Researcher: The target is an FeS assembly SUF system protein from Desulfurococcales: MVNEEEVKRKIIAILETIVDPEIGIDVYNLGMIYGIEVIDEKHVKIKMTLTTPICPLANVIPMMIVEELKSKLGIEADIELVYDPPWTPEMMTEKGRRIFKERYGYDLVEAYKSMYGSRTSSE

The starting design is a 94-residue minibinder: RRLRSYRELYDLYVELFEGRFEVLKNKPESLRHRAERGFEEIRAQLGIVFEEREISDEILRRIKRALREAEELGEYAEAYAEAARRIIRFLEGQ

The predicted pose of the binder on its target:
Amino acid sequence: MVNEEEVKRKIIAILETIVDPEIGIDVYNLGMIYGIEVIDEKHVKIKMTLTTPICPLANVIPMMIVEELKSKLGIEADIELVYDPPWTPEMMTEKGRRIFKERYGYDLVEAYKSMYGSRTSSE
Amino acid sequence: RRLRSYRELYDLYVELFEGRFEVLKNKPESLRHRAERGFEEIRAQLGIVFEEREISDEILRRIKRALREAEELGEYAEAYAEAARRIIRFLEGQ
Repeated sequence: MVNEEEVKRKIIAILETIVDPEIGIDVYNLGMIYGIEVIDEKHVKIKMTLTTPICPLANVIPMMIVEELKSKLGIEADIELVYDPPWTPEMMTEKGRRIFKERYGYDLVEAYKSMYGSRTSSE
Repeated sequence: RRLRSYRELYDLYVELFEGRFEVLKNKPESLRHRAERGFEEIRAQLGIVFEEREISDEILRRIKRALREAEELGEYAEAYAEAARRIIRFLEGQ
């Protein structure tokens, strides 16, 4: 009788407190979380990426997530750190996109599309 | 000495980033360059601390050097210098 949606909501709330130290926006709204699989109320798997693979603090973010989920929710998290697909600004939530624009004064998604839009909307 | 609180150091690093952002925003190029160099040094040393959970005298010495350079930037780097001071005090208290 695991309420998966409630467990995910609690996890997401924690993830929203963990700020990426290179961008200054939380890991959830940056779109760094590719998936959350609820095994049971105490065990989850989280598939995630990093915004840049060469960040000196890259491995700290997964460890912060594990520590926070355990200390705040009693949840054991298995982190799968992947780089495929690589992170792009288009992965940000609408909230993350608005936070970025408010903080930095421009829309990162639009800037990315103008420089790296390798895919047209046609097949 | 050993790092005992990942979260506290992590939050201090985020504060350092915020202070760096304030220096980079619409400041003279020479000031931005000096702040950026100091920030990169502190970031590199903190990366070692996070990875190894060890706080060596060399790490502290390099961070303190970067702080002295930030203090020479004066009031236009106040947030950055204050964040660096807090990081040093935290690391020394471990």

Where do they meet?

Modeller: Two binder helices cover a hydrophobic patch on the target, formed by Leu57, Val60, Ile61, Met63 and Met64 and bordered by the acidic Glu67 and Glu68. The first helix also follows the target's loop from Ile18 to Gly24. All structures and binding outcomes here are computed, and none is measured.

Researcher: What happens with arginine in place of Tyr6, in the binder's first helix?

Modeller: Tyr6 rests against the target's Met63 and Met64. The mutant scores above the start and becomes the running best. Arg6 still touches Met63 and forms a salt bridge with the target's Glu67, so its long, positively tipped chain probably suits this border between hydrophobic and acidic surface.

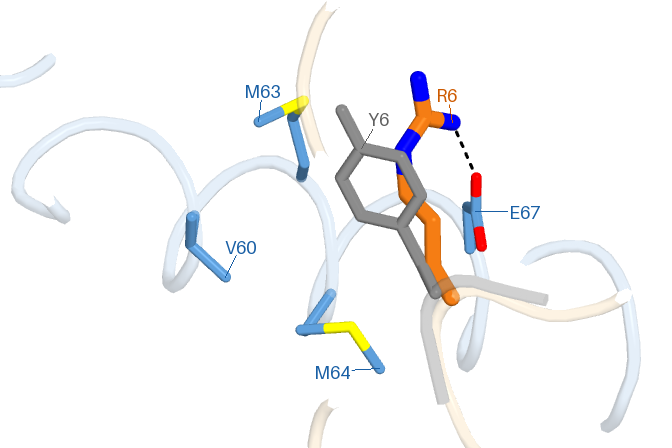
Arginine (orange) in place of Tyr6 (gray), with the target's Met63, Met64 and Glu67 in blue. Each close-up shows one of several predicted models, with close polar atoms joined by dashes; only those that persist from model to model count as bonds in the text.

Researcher: And lysine in place of Phe50, in the second helix?

Modeller: Phe50 lies on the target's Leu57 and Val60. The predicted loss is large, and the binder can no longer be placed reliably. A flexible, charged chain is probably a poor substitute for a ring covering hydrophobic surface.

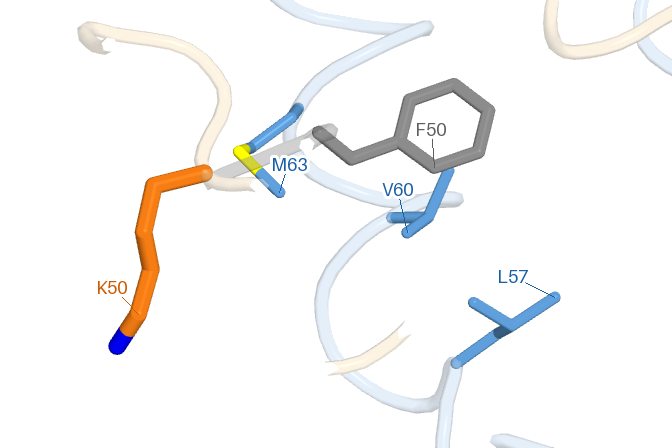
Lysine in place of Phe50, overlaid on the earlier pose beside the target's Leu57, Val60 and Met63.

Researcher: What about lysine in place of Arg6?

Modeller: Arg6 touches the target's Met63 and pairs with its Glu67. Lysine scores below the running best, so arginine stays. The salt bridge and Met63 contact survive, but the packing against Glu67 goes, suggesting that arginine's broad, flat tip contributes more than charge.

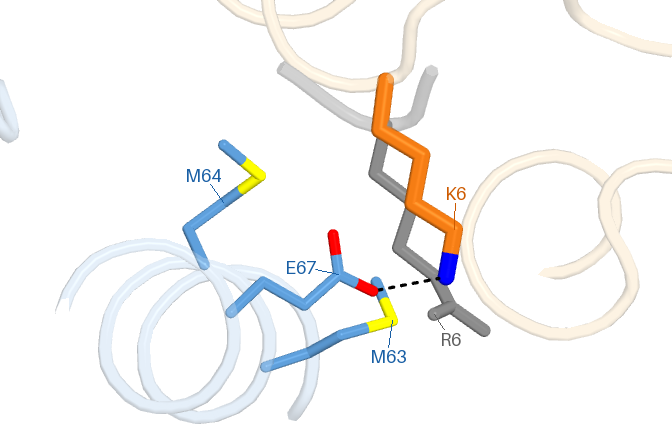
Lysine in place of Arg6, with the target's Met63, Met64 and Glu67.

Researcher: Take glutamine in place of Arg7 together with tryptophan in place of Arg43.

Modeller: Arg7, in the first helix, hydrogen-bonds to the target's Thr17 backbone, leans on Met64 and forms a salt bridge with Glu68. Arg43, in the second, pairs with the target's Glu22 and touches Pro56 and Leu57. This mutant scores far below the running best, with no dependable arrangement of the complex. Lost charge pairs or added bulk could be responsible, and neither mutation can be singled out.

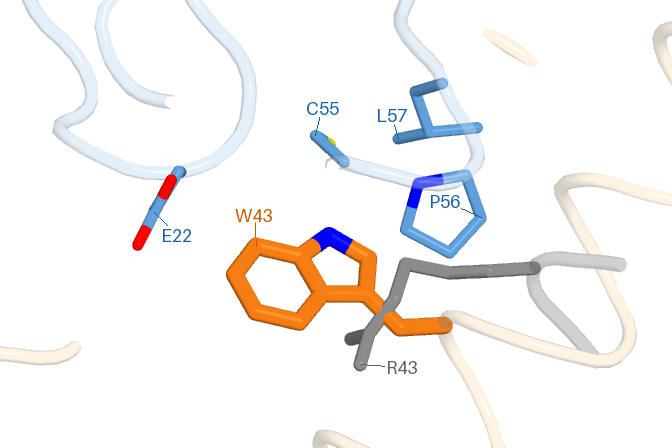
Tryptophan in place of Arg43, with the target's Glu22, Pro56 and Leu57.

Researcher: How does asparagine in place of Arg43 fare?

Modeller: It replaces the same arginine that reaches the target's Glu22, Pro56 and Leu57. Predicted binding is about unchanged, and the mutation is not kept. Asn43 touches only Leu57, while the binder's Tyr10 and Phe17 gain contacts with the target's loop. The salt bridge from position 43 therefore looks dispensable.

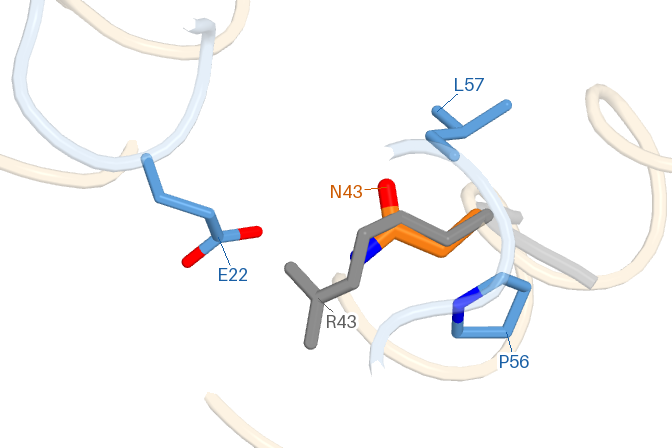
Asparagine in place of Arg43, with the target's Glu22, Pro56 and Leu57.

Researcher: And glutamate in place of Arg7?

Modeller: Arg7 engages the target's Thr17, Met64 and Glu68. Reversing its charge is predicted to diminish binding sharply, leaving the binder's position uncertain. Glutamate cannot donate the hydrogen bond to Thr17 and would probably repel Glu68.

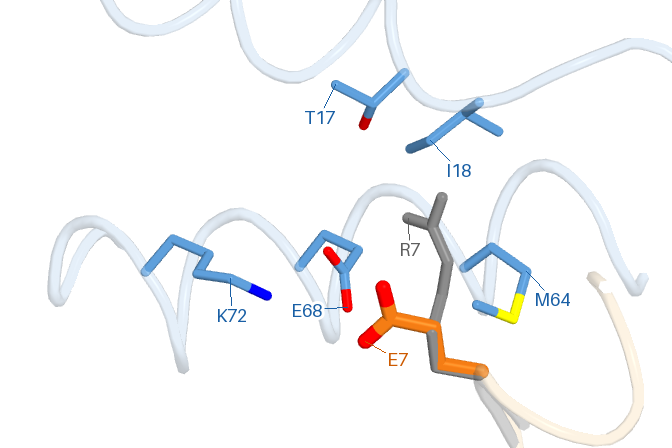
Glutamate in place of Arg7, overlaid on the earlier pose beside the target's Thr17, Met64 and Glu68.

Researcher: What does arginine in place of Glu51 do?

Modeller: Glu51, in the second helix, only grazes the target's Met63. The mutant scores level with the running best, which stands. Arg51 is just as peripheral, which may explain why either charge is tolerated.

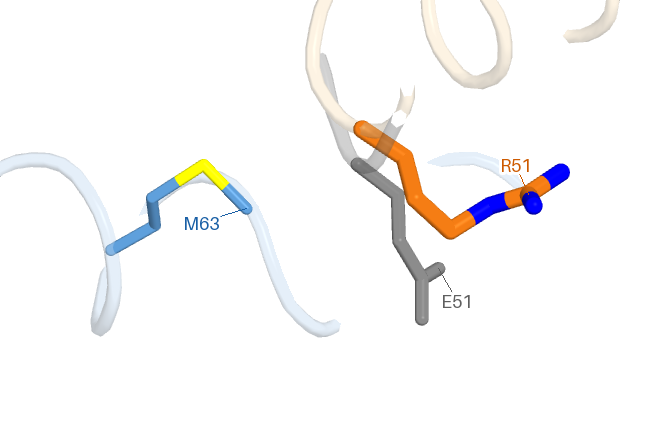
Arginine in place of Glu51, with the target's Met63.

Researcher: Consider threonine in place of Glu18 with arginine in place of Phe50.

Modeller: Glu18, in the first helix, forms a salt bridge with the target's Arg103, and Phe50 covers the target's Leu57 and Val60. The pair brings a large predicted loss, and no trustworthy pose emerges. That echoes lysine at position 50, although the share due to Thr18 is unknown.

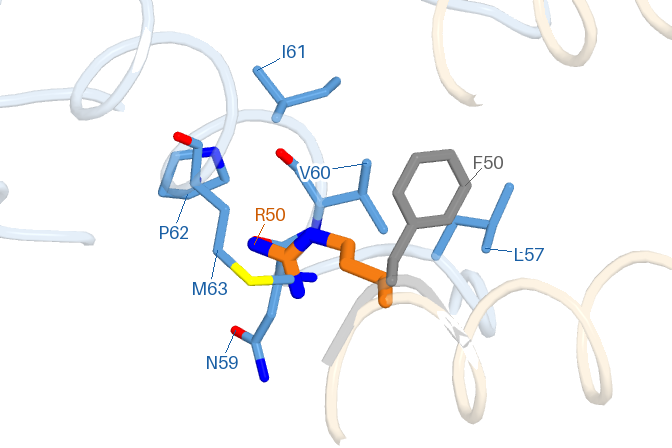
Arginine in place of Phe50, overlaid on the earlier pose beside the target's Leu57, Val60 and Met63.

Researcher: What about glutamate in place of Ala44?

Modeller: Ala44, in the second helix, just brushes the target's Pro56. There is no appreciable predicted change, so alanine stays. Glutamate makes equally little contact, so its charge probably remains in water.

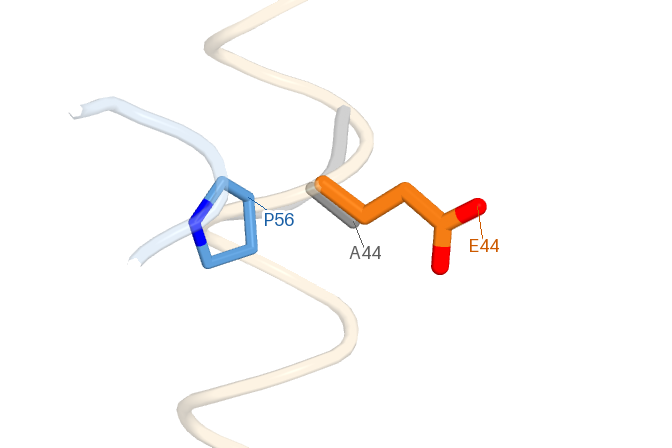
Glutamate in place of Ala44, with the target's Pro56.

Researcher: And tryptophan in place of the binder's Phe21?

Modeller: In the running best, this first-helix residue sits against the target's Phe100. The mutant scores about the same and is set aside. Tryptophan meets the same partner, and its larger ring apparently adds nothing useful.

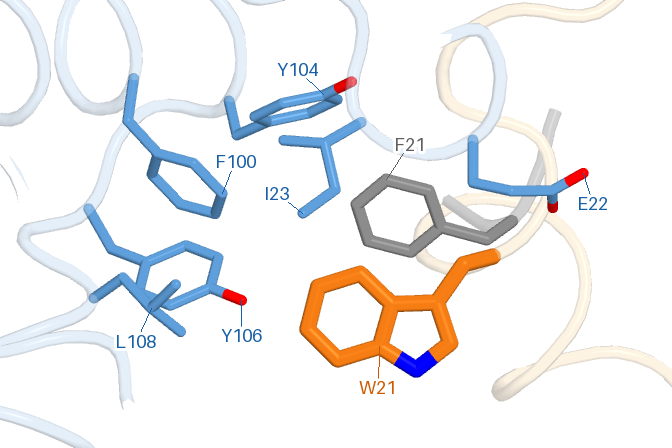
Tryptophan in place of Phe21, with the target's Glu22, Ile23, Phe100 and Tyr104.

Researcher: Take arginine in place of Phe21 with aspartate in place of Arg43.

Modeller: Phe21 touches the target's Phe100, and Arg43 its Glu22, Pro56 and Leu57. Together the mutations are predicted to boost binding, and both enter the running best. Arg21 hydrogen-bonds to the backbone of the target's Pro21 and Glu22, despite lying near the target's like-charged Arg103, while Asp43 scarcely reaches Leu57. The binder's Tyr10 and Phe17 gain loop contacts, and its Phe50 loses Leu57. The new hydrogen bonds are a plausible cause, but neither mutation is seen alone.

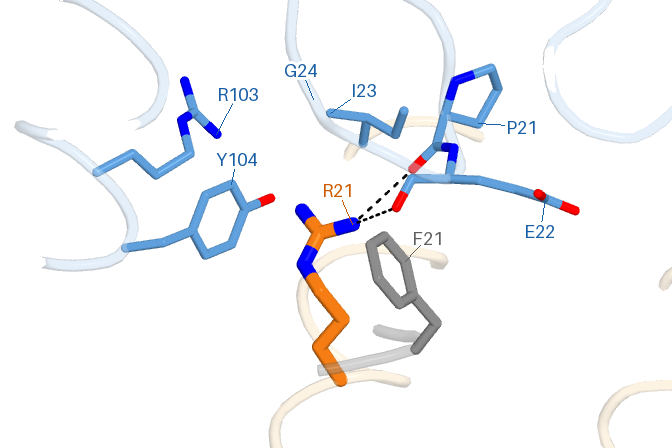
Arginine in place of Phe21, with the earlier binder overlaid on the new pose beside the target's Pro21, Glu22, Arg103 and Tyr104.

Researcher: How about isoleucine in place of Phe50?

Modeller: Phe50 now rests on the target's Val60. The mutant is expected to be a weaker binder, so phenylalanine stays. Isoleucine still touches Val60, and the binder's Arg6 even picks up the target's Met64, so the contacts do not explain the loss. A broad ring may cover this surface better than a smaller, branched chain.

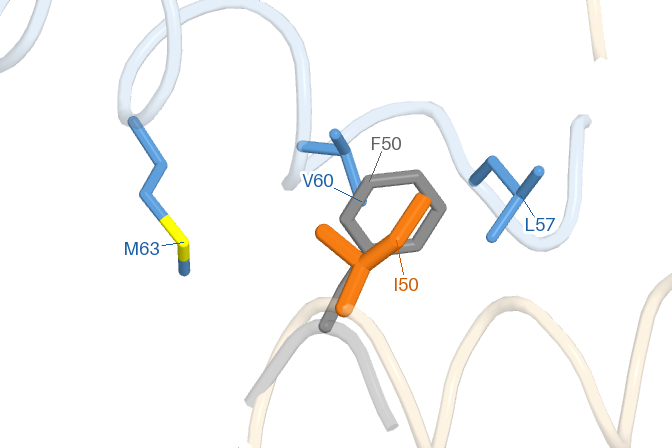
Isoleucine in place of Phe50, with the target's Leu57, Val60 and Met63.

Researcher: And alanine in place of Phe17?

Modeller: Phe17, in the first helix, presses against the target's Pro21 and Glu22. The result is a predicted gain, and Ala17 joins the running best. Alanine keeps the Pro21 contact, while the binder's Arg20 forms a salt bridge with Glu22 and its Asp43 settles against the target's Leu57. Removing the ring may make room for that charge pair.

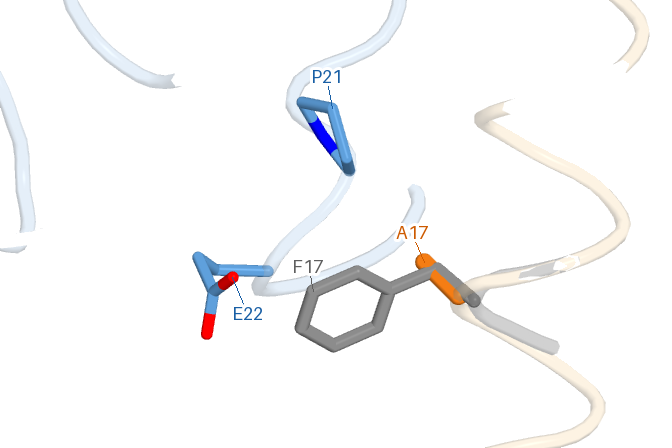
Alanine in place of Phe17, with the target's Pro21 and Glu22.

Researcher: What comes of isoleucine in place of Val49?

Modeller: Val49, in the second helix, has no consistent contact with the target. The mutant roughly ties with the running best and is not kept. Isoleucine finds no partner on the target either, so its extra carbon probably matters little.

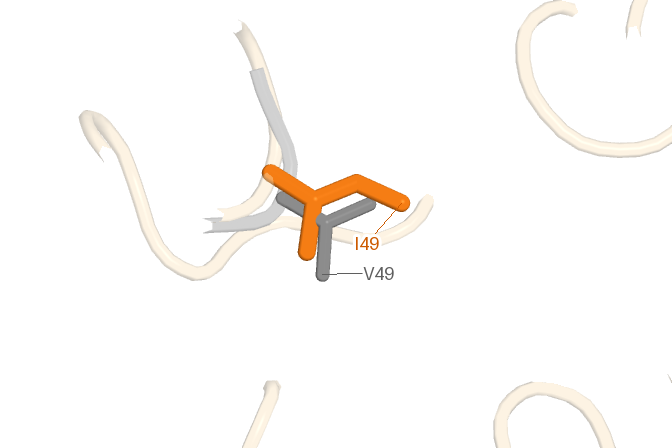
Isoleucine in place of Val49, with no target residue close enough to draw.

Researcher: And tryptophan in place of Asp43?

Modeller: Asp43 lies against the target's Leu57. Tryptophan is predicted to diminish binding, so aspartate stays. The ring touches both Leu57 and the target's Glu22, so lost contact is not the explanation. Its bulk may disturb the polar surroundings of Glu22.

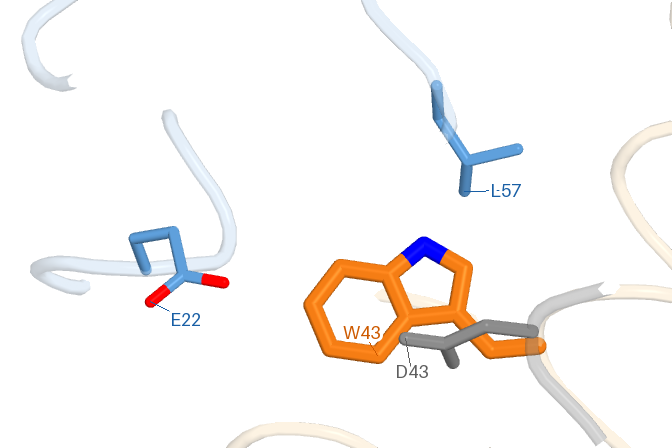
Tryptophan in place of Asp43, with the target's Glu22 and Leu57.

Researcher: What about glutamate in place of Ser30?

Modeller: Ser30 is in the second helix, off the interface. Predicted binding holds steady, and serine is retained. Glutamate also makes no lasting contact with the target, the likely reason it has so little effect.

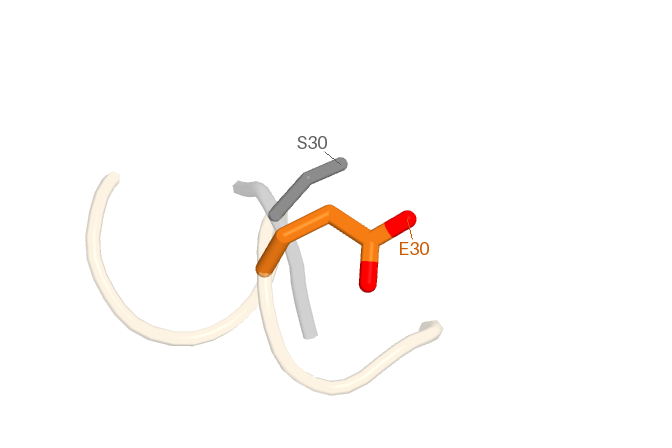
Glutamate in place of Ser30, with no target residue close enough to draw.

Researcher: Consider proline in place of Val14 with glutamate in place of Arg53.

Modeller: Val14, in the first helix, touches the target's Val19, and Arg53, in a binder loop, pairs with the target's Glu67. The mutant is expected to be a far weaker binder, with no reliable placement on the target. Proline could distort the helix and glutamate could repel Glu67, but their effects cannot be separated.

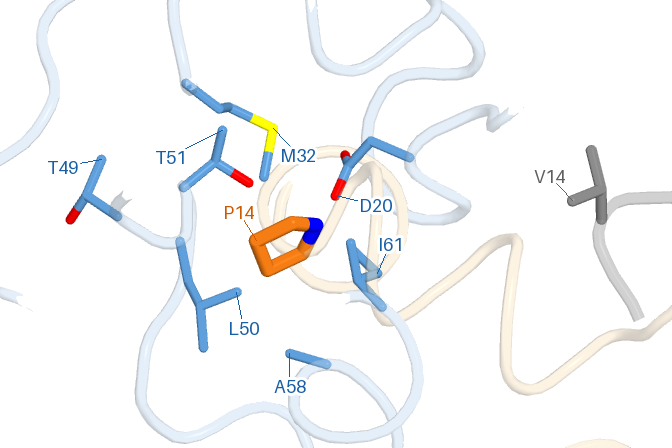
Proline in place of Val14, overlaid on the earlier pose, with target residues including Asp20, Ala58 and Ile61.

Researcher: Which design comes out best overall?

Modeller: The one carrying Arg6, Ala17, Arg21 and Asp43, which scores far above the start and has a confidently predicted interface: RRLRSRRELYDLYVELAEGRREVLKNKPESLRHRAERGFEEIDAQLGIVFEEREISDEILRRIKRALREAEELGEYAEAYAEAARRIIRFLEGQ

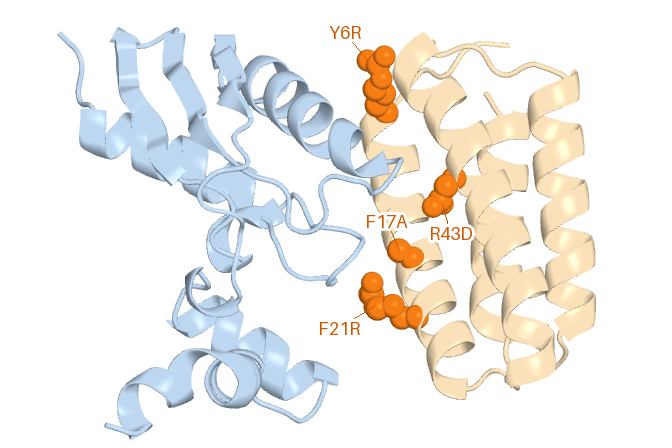
The final complex, with the target pale blue, the binder pale orange and the side chains that differ from the start as orange spheres.

Researcher: So what does this target want from a binder?

Modeller: The predictions favor an aromatic center flanked by arginines. The binder's Tyr10, Tyr13 and Val14 cover the target's hydrophobic patch and adjoining loop, with Tyr10 also hydrogen-bonding to the target's Val19 backbone, though none of them is varied alone. At binder position 50, phenylalanine is favored over isoleucine and strongly over lysine.

On one flank, the binder's Arg6 and Arg53 pair with the target's Glu67, and Arg7 with its Glu68. On the other, the binder's Arg20 and Arg21 engage the target's Glu22 and the loop backbone, apparently helped by a small side chain at binder position 17. Position 43 does not seem to need a positive charge.

The predictions argue against a negative charge at binder position 7, a positive one at 50, and bulky rings at 17 or 43. Proline at 14 and glutamate at 53 are disfavored at least in combination, while the mutations at peripheral positions 30, 44, 49 and 51 make little predicted difference.